Side-chain substitutions in a minibinder against an HPt domain-containing protein

The target, an HPt domain-containing protein from Alphaproteobacteria: MAFEEYKAEISLLLSQISGDPGNAHEIQMRLHTLFGTMRAEGLPVPEDLKTLEAELEESFGPAAPKT

The starting binder, an 89-residue miniprotein: MSLEEAKALREINIKGLIDVKKLIKDTEKAIKILEKAMKEAKKRGDKEQYEIAKDWYEYTKRHNKGFKEIAIMHKRFIKDFEELIKELQ

Co-folded model of the target and the binder:
Amino acid sequence: MAFEEYKAEISLLLSQISGDPGNAHEIQMRLHTLFGTMRAEGLPVPEDLKTLEAELEESFGPAAPKT
Amino acid sequence: MSLEEAKALREINIKGLIDVKKLIKDTEKAIKILEKAMKEAKKRGDKEQYEIAKDWYEYTKRHNKGFKEIAIMHKRFIKDFEELIKELQ
């Protein structure tokens, strides 16, 4: 997958969080897999995407509190 | 990537930016409410309610920070797709 196609997929996934934040945990996991795929294909991950990846995992990786 | 795809992705990020700015505003309001709830529970010694409020406070703070990072990326992608549109025209 070309790098522009990864940006496209990231845009779609981020817009899903932005439009429906109840899915944030699930979408973060899909983004995590996508970043892993980029690395497996040997694509260098830009620093701003590395920052995004780390922040999304910290922000949305934990499950919602139980009540 | 086609010109039409680049235009659509630019628009997706513009809408996403509008949406996520509202989430940032809403989560900041919720954080203030939860801070007050924690202080009041602590004052009255309600340990159970304090821990419930604290868990939601920490969750909301993490989400607020994540939304701020998403906003930054929407802005960068808007610029990236604008440049791609110019190249494809």
């Amino acid at each position: 997958m070309a790098f522009e196609e990864y940006k496209a997929e990231i845009s779609l996934l981020l817009s899903q969080i932005s439009g429906d934040p109840g899915n944030a945990h699930e979408i973060q996991m899909r983004l995590h897999t996508l970043f892993g795929t980029m690395r497996a294909e040997g694509l260098p991950v830009p620093e701003d995407l590395k920052t995004l990846e780390a922040e999304l995992e910290e922000s949305f990786g934990p499950a919602a509190p139980k009540t | 990537m086609s010109l039409e795809e680049a235009k659509a992705l630019r628009e997706i990020n513009i809408k996403g930016l509008i949406d996520v700015k509202k989430l940032i505003k809403d989560t900041e309001k919720a954080i203030k409410i939860l801070e007050k709830a924690m202080k009041e529970a602590k004052k009255r010694g309600d340990k159970e309610q304090y821990e419930i409020a604290k868990d939601w406070y920490e969750y909301t703070k993490r989400h607020n920070k994540g939304f701020k990072e998403i906003a930054i990326m929407h802005k960068r992608f808007i610029k990236d797709f604008e440049e791609l549109i110019k190249e494809l025209q």

The site spanned two helical stretches of the target. Hydrophobic Leu14, Ile17, Leu52, Leu56 and Phe60 lay at its centre, bordered by charged Lys7, Asp48 and Glu55, with a loop around Pro65 at one end. The binder's second helix lay along this surface, while its first helix touched the edge from Ala8 to Pro21.

All structures and effects described here were computed, and none was measured. Each mutant was built on the baseline, the best design up to that point, and compared with it. Substitutions always refer to the binder.

1. Met1 to Tyr, Leu23 to Thr, Arg62 to Asn and Glu69 to Ile altered residues touching, respectively, the target's Glu4, Ser18 and Pro21, Ser59 and Pro62, and Glu55. The predicted effect on binding was neutral, and the baseline stayed. Tyr1 hydrogen-bonded to the target backbone at Glu4, Glu5 and Ala8, while Thr23 and Asn62 shed some packing. Gains and losses may have cancelled.

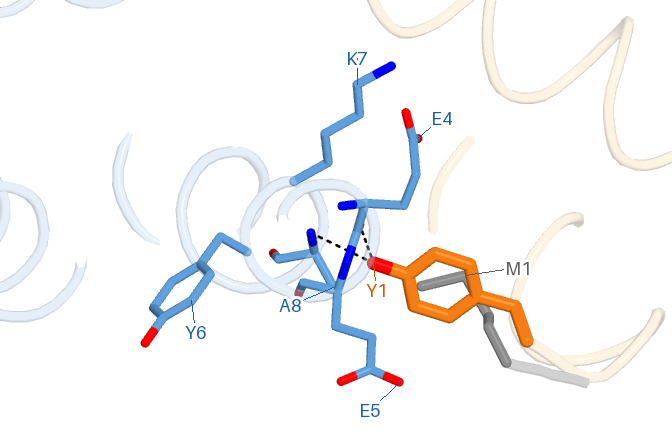
Met1 to Tyr beside target Glu4, Glu5 and Ala8, with the old side chain gray, the new one orange and target residues blue. In every panel, a dashed line is a polar contact in that particular model; a bond that most other predictions lack is treated as absent in the text.

2. Leu9 to Phe, Gly66 to Gln, Arg76 to Tyr and Phe77 to Met came next. Leu9 had touched target Ala8, Gly66 had a backbone hydrogen bond to Ser59, Arg76 paired with Asp48, and Phe77 lay against Lys7, Ile10 and Ser11. Predicted affinity was far lower, and no reliable complex emerged. Crowding at the closely apposed glycine was one possible cause.

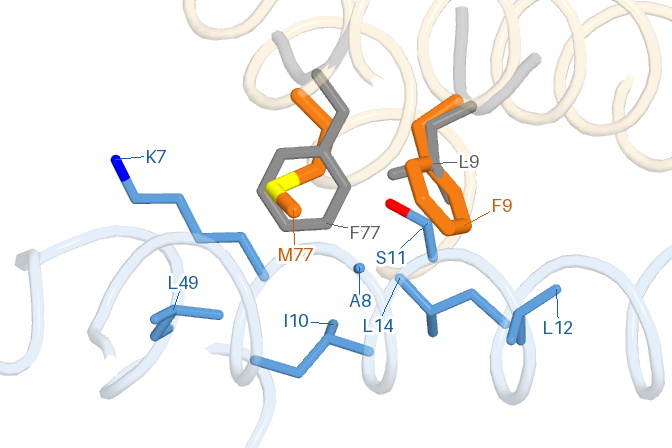
Phe77 to Met and Leu9 to Phe near target Lys7, Ala8, Ile10 and Ser11.

3. Ile12 to Leu, Asn13 to Phe, Phe77 to Leu and Asp80 to Gln were combined. Ile12 had only grazed the target, Asn13 hydrogen-bonded to its Ser11, and Phe77 and Asp80 met its Lys7, the latter through a salt bridge. The prediction marked a steep decline from the baseline, with the binder's placement uncertain. Removing the hydrogen-bonding amide and the charge pair together may have been costly.

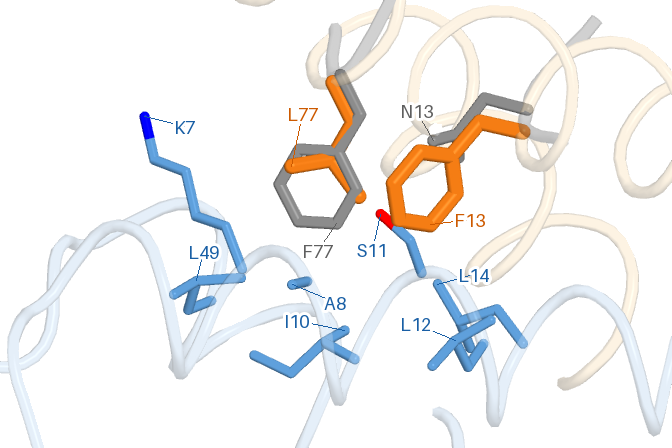
Phe77 to Leu and Asn13 to Phe, laid onto the earlier design's pose, near target Lys7 and Ser11.

4. Asn13 to Trp, Arg62 to Lys, Phe67 to Trp and His74 to Phe changed the partners of target Ser11, Ser59 and the central surface. Phe67 had rested on target Ile17, Pro21 and Phe60, and His74 on Leu14 and Ser15, with a hydrogen bond to Ser18. The mutant showed a large loss in predicted affinity and could not be placed dependably. Bigger rings may have fitted poorly, particularly where they replaced polar groups.

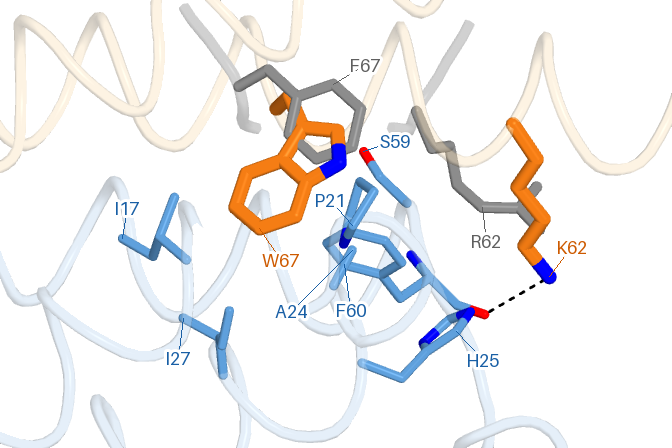
Phe67 to Trp and Arg62 to Lys near target Ile17, Pro21, Ser59 and Phe60.

5. Met1 to Tyr and Arg76 to Lys replaced the residues facing target Glu4 and Asp48. The computed verdict on binding was unfavorable. Tyr1 again formed its backbone hydrogen bonds and Lys76 kept the salt bridge, so the contacts did not explain the decline.

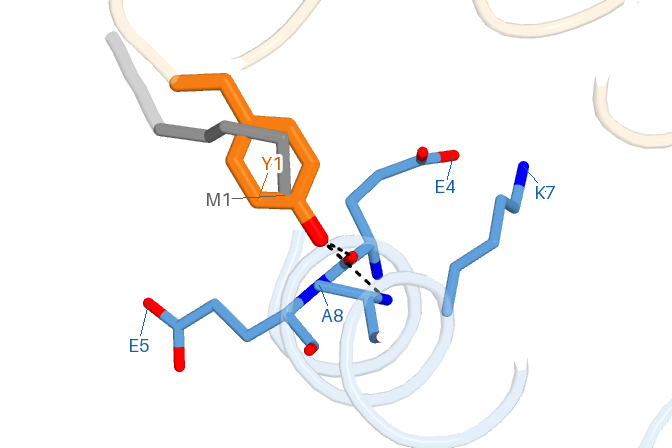
Met1 to Tyr beside target Glu4, Glu5 and Ala8.

6. Tyr59 to Lys and Phe81 to Ala removed rings that had lain against target Ala64 and Pro65, and against Lys7, respectively. With these in place, affinity was expected to be lower. Neither new residue held a lasting contact, and binder Asp55 and Trp56 also left target Pro65. A flexible lysine probably gave the loop a poorer platform than a flat ring, although Ala81 may have contributed.

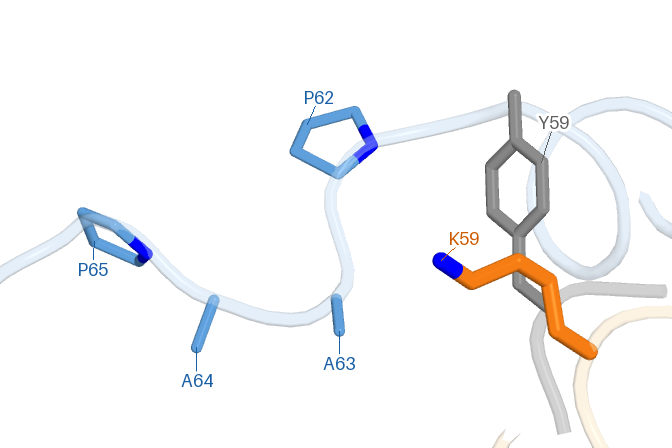
Tyr59 to Lys beside the target loop from Pro62 to Pro65.

7. Met1 to Ile, Lys65 to Ile, Phe67 to Leu and Arg76 to Leu were made together. Met1 had touched target Glu4, Lys65 and Arg76 formed salt bridges with Glu55 and Asp48, and Phe67 covered Ile17, Pro21 and Phe60. Predicted affinity did not depart appreciably from the baseline, which was retained. Both bridges vanished and Leu67 only brushed the target, while binder Glu69 reached target Leu52. These charge pairs seemed dispensable, perhaps because water competes for them.

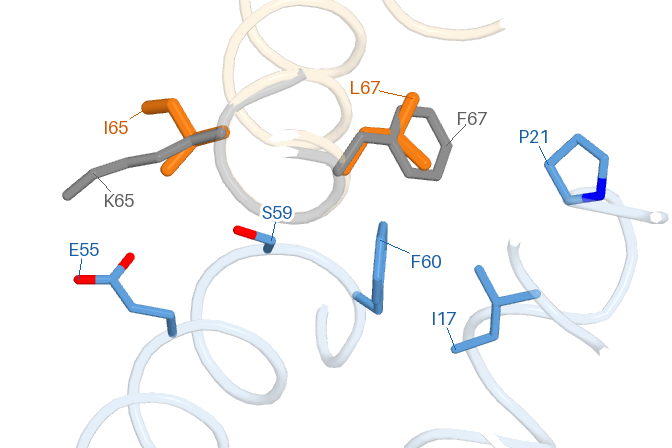
Phe67 to Leu and Lys65 to Ile near target Ile17, Pro21, Glu55 and Phe60.

8. Ile12 to Thr, Arg62 to Lys, Phe67 to Leu and Asp80 to Asn altered a glancing contact with target Leu12, packing at Ser59 and Pro62, the ring against Phe60, and the salt bridge to Lys7. The model gave a large loss in affinity. Lys62 kept only its backbone hydrogen bond, Leu67 packed against target Phe60 alone, and Asn80 scarcely reached Lys7. Since Leu67 and reduced packing at position 62 had each been tolerated before, suspicion fell on the lost Asp80 charge, though it was not isolated.

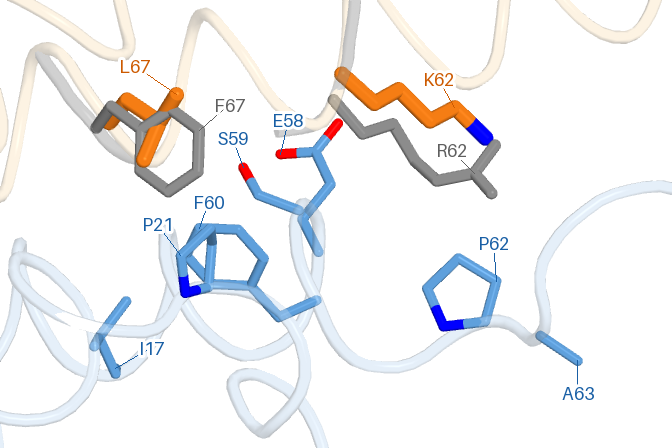
Arg62 to Lys and Phe67 to Leu near target Ile17, Ser59, Phe60 and Pro62.

9. Met1 to Leu, Tyr59 to Phe and Arg62 to Phe changed contacts with target Glu4, Pro65 and Ser59. They came with Ile70 to Leu, at a residue nestled among target Leu14, Ile17, Leu56 and Phe60. The predicted effect on binding was unfavorable. Every replacement kept the old partners, and Phe59 added target Ala63, leaving no obvious explanation in the contacts.

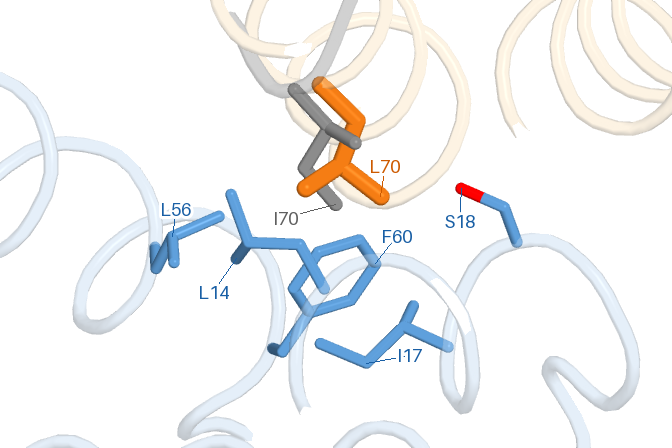
Ile70 to Leu among target Leu14, Ile17, Leu56 and Phe60.

10. Met1 to Ile and Ile70 to Leu again changed the contact with target Glu4 and the centre of the hydrophobic patch. Computed affinity was lower. Leu70 touched the same target residues as isoleucine had. Because Ile1 had appeared in a neutral mutant and Leu70 only in weakened ones, the patch plausibly preferred isoleucine's branching near the backbone.

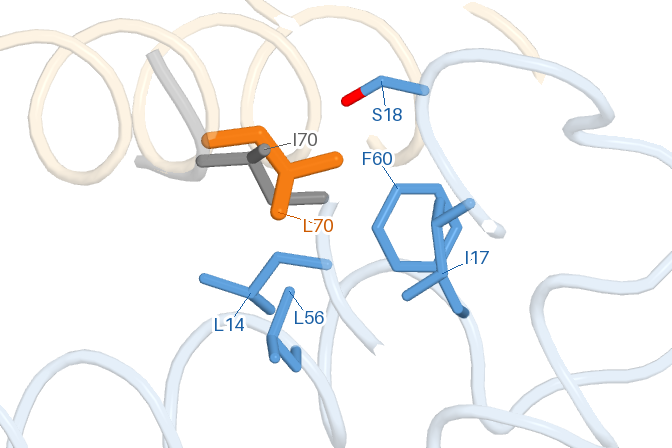
Ile70 to Leu beside target Leu14, Ile17, Leu56 and Phe60.

11. Met73 to Val and Arg76 to Asn shortened two side chains. Met73 had spanned target Leu14, Asp48, Leu49 and Leu52, while Arg76 paired with Asp48. Predicted affinity stayed level with the baseline, and neither was adopted. Val73 kept target Leu14 and Leu52, Asn76 hardly touched Asp48, and binder Glu69 gained Thr51 and Leu52. A short side chain apparently sufficed at position 73.

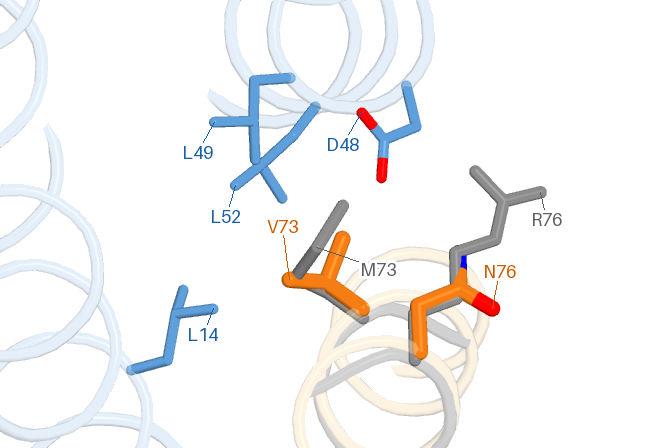
Met73 to Val and Arg76 to Asn near target Leu14, Asp48, Leu49 and Leu52.

12. Lys65 to Gly and Phe77 to Leu removed the salt bridge to target Glu55 and the ring against Lys7, Ile10 and Ser11. The predicted effect on binding was strongly favorable, and this mutant became the baseline. Gly65 made only faint contact, Leu77 packed against target Lys7 alone, and binder Glu69 gained Leu52. Less bulk may have let the helix settle better, though the contacts did not establish this. Leu77 had also been in mutant 3, so its company evidently mattered.

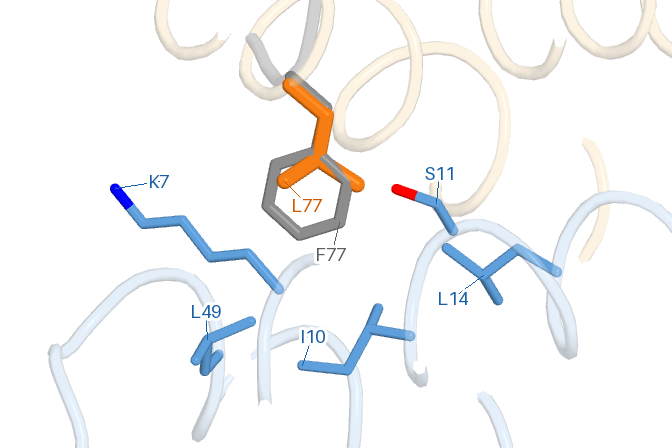
Phe77 to Leu near target Lys7, Ile10 and Ser11.

13. His63 to Gly and Glu69 to Gln altered residues lying against target Phe60, and against Leu52 and Glu55, respectively. Affinity was expected to be lower than in the new baseline. Gly63 merely skimmed the surface, Gln69 kept only target Glu55, and binder Ile70 lost Phe60. Uncovering that ring, and adding a helix-loosening glycine, were plausible causes.

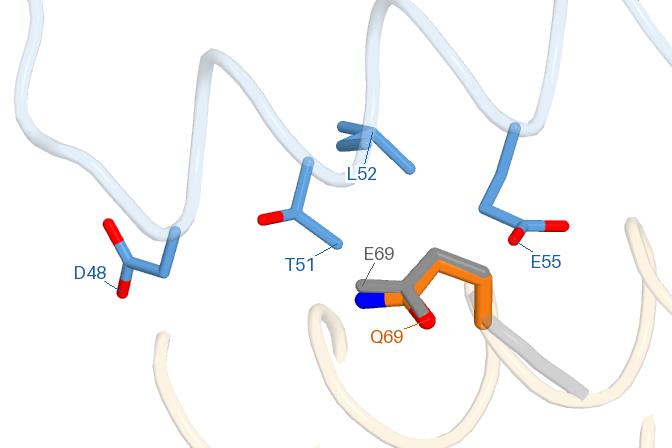
Glu69 to Gln near target Leu52 and Glu55.

14. Leu23 to Asn, Gly65 back to Lys, Glu69 to Gln and Met73 to Thr were combined. Leu23 had touched target Ser18 and Pro21, Gly65 grazed Glu55, Glu69 met Leu52 and Glu55, and Met73 reached from Leu14 to Leu52. Predicted affinity improved on the baseline, and all four were carried forward. Asn23 hydrogen-bonded to the backbone of target Ser18, Lys65 restored its salt bridge, and Thr73 kept Leu14 and Leu52. Gln69 kept its partners without setting a negative charge beside Glu55. Better polar matching probably helped, but no single substitution could be credited.

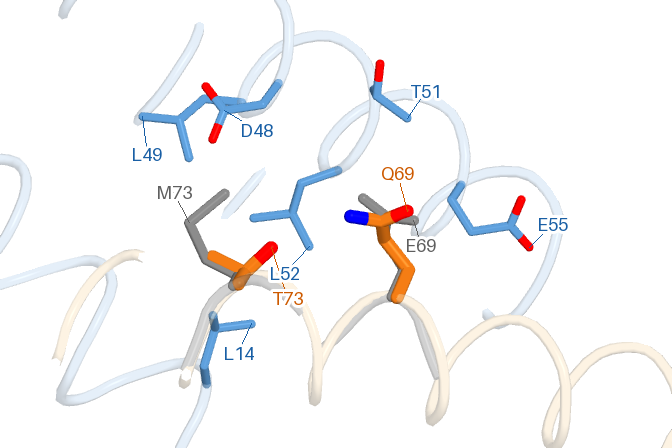
Met73 to Thr and Glu69 to Gln near target Leu14, Leu52 and Glu55.

15. Gly16 to Thr, Asp19 to Tyr and Asn23 to Val changed residues around target Ser18, while Gly66 to Leu added a side chain beside Ser59. The mutant suffered a large loss in predicted affinity. Asn23's hydrogen bond disappeared, and Leu66 met target Glu55, Leu56 and Phe60 instead of bonding to Ser59. Binder Ile52, Asp55 and Trp56 lost their packing on the target's loop, suggesting that added bulk had displaced the helix.

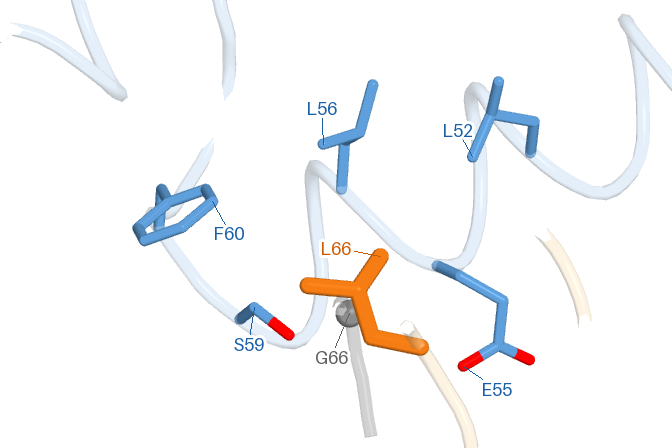
Gly66 to Leu among target Glu55, Leu56, Ser59 and Phe60.

16. Leu9 to Ile, Asp55 to Phe, Tyr59 to Phe and Leu77 to Ala altered contacts with target Ala8, Pro65, the Ala63 to Pro65 stretch, and Lys7. The computed effect on binding was strongly unfavorable. Ile9 added target Leu12, but neither phenylalanine held the loop, and Ala77 only brushed Ser11. Phe59 had reached the loop in mutant 9, so Phe55 may have disturbed it here, while alanine possibly left a gap at position 77.

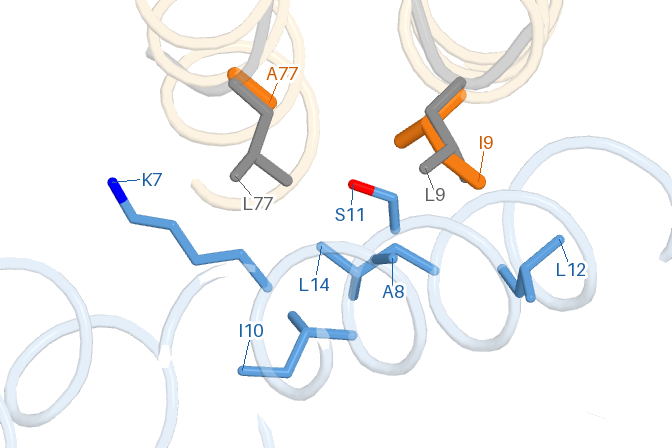
Leu9 to Ile and Leu77 to Ala near target Lys7, Ala8, Ser11 and Leu12.

17. Gly66 to Tyr, Gln69 to Arg, Leu77 to Ile and Asp80 to Arg changed the partners of target Ser59, of Leu52 and Glu55, and of Lys7. Predicted affinity was far lower, with no trustworthy binding geometry. Tyrosine probably crowded the glycine's position, and Arg80 would be expected to repel target Lys7.

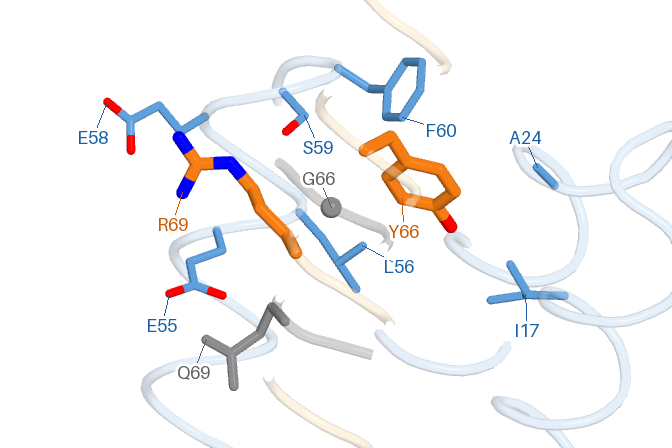
Gly66 to Tyr and Gln69 to Arg near target Glu55, Leu56, Ser59 and Phe60.

The best design overall was mutant 14, with a confidently modelled interface and predicted binding far better than at the start. It carried Leu23 to Asn, Glu69 to Gln, Met73 to Thr and Phe77 to Leu.

Its sequence: MSLEEAKALREINIKGLIDVKKNIKDTEKAIKILEKAMKEAKKRGDKEQYEIAKDWYEYTKRHNKGFKQIAITHKRLIKDFEELIKELQ

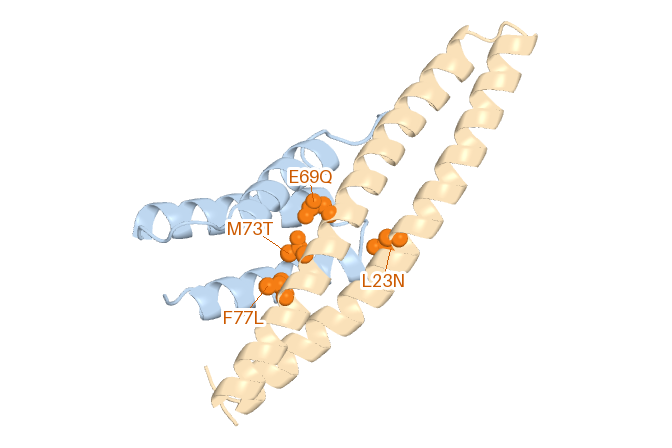
The final complex, with the target pale blue, the binder pale orange and side chains that differ from the start as orange spheres.

For this target, the predictions favored a closely seated second helix, with Ile70 in the hydrophobic centre, His63 and Phe67 against target Phe60, and tiny Gly66 beside Ser59. They favored short threonine at position 73 and medium-sized leucine at 77. Around that core, the preferred design had Tyr59 on the Pro65 loop, acidic Asp80 facing target Lys7, neutral Gln69 beside Glu55, and Asn13, Asn23 and His74 hydrogen-bonding to Ser11 and Ser18. The salt bridges from binder positions 65 and 76 appeared more negotiable.

The predictions argued against enlarging Gly66, removing the negative charge at 80, replacing Tyr59, swapping Ile70 for leucine, or putting aromatic rings in place of Asn13. Because substitutions always came in groups, these preferences remained inferences, and they pointed to fit and polar matching more than to added contact.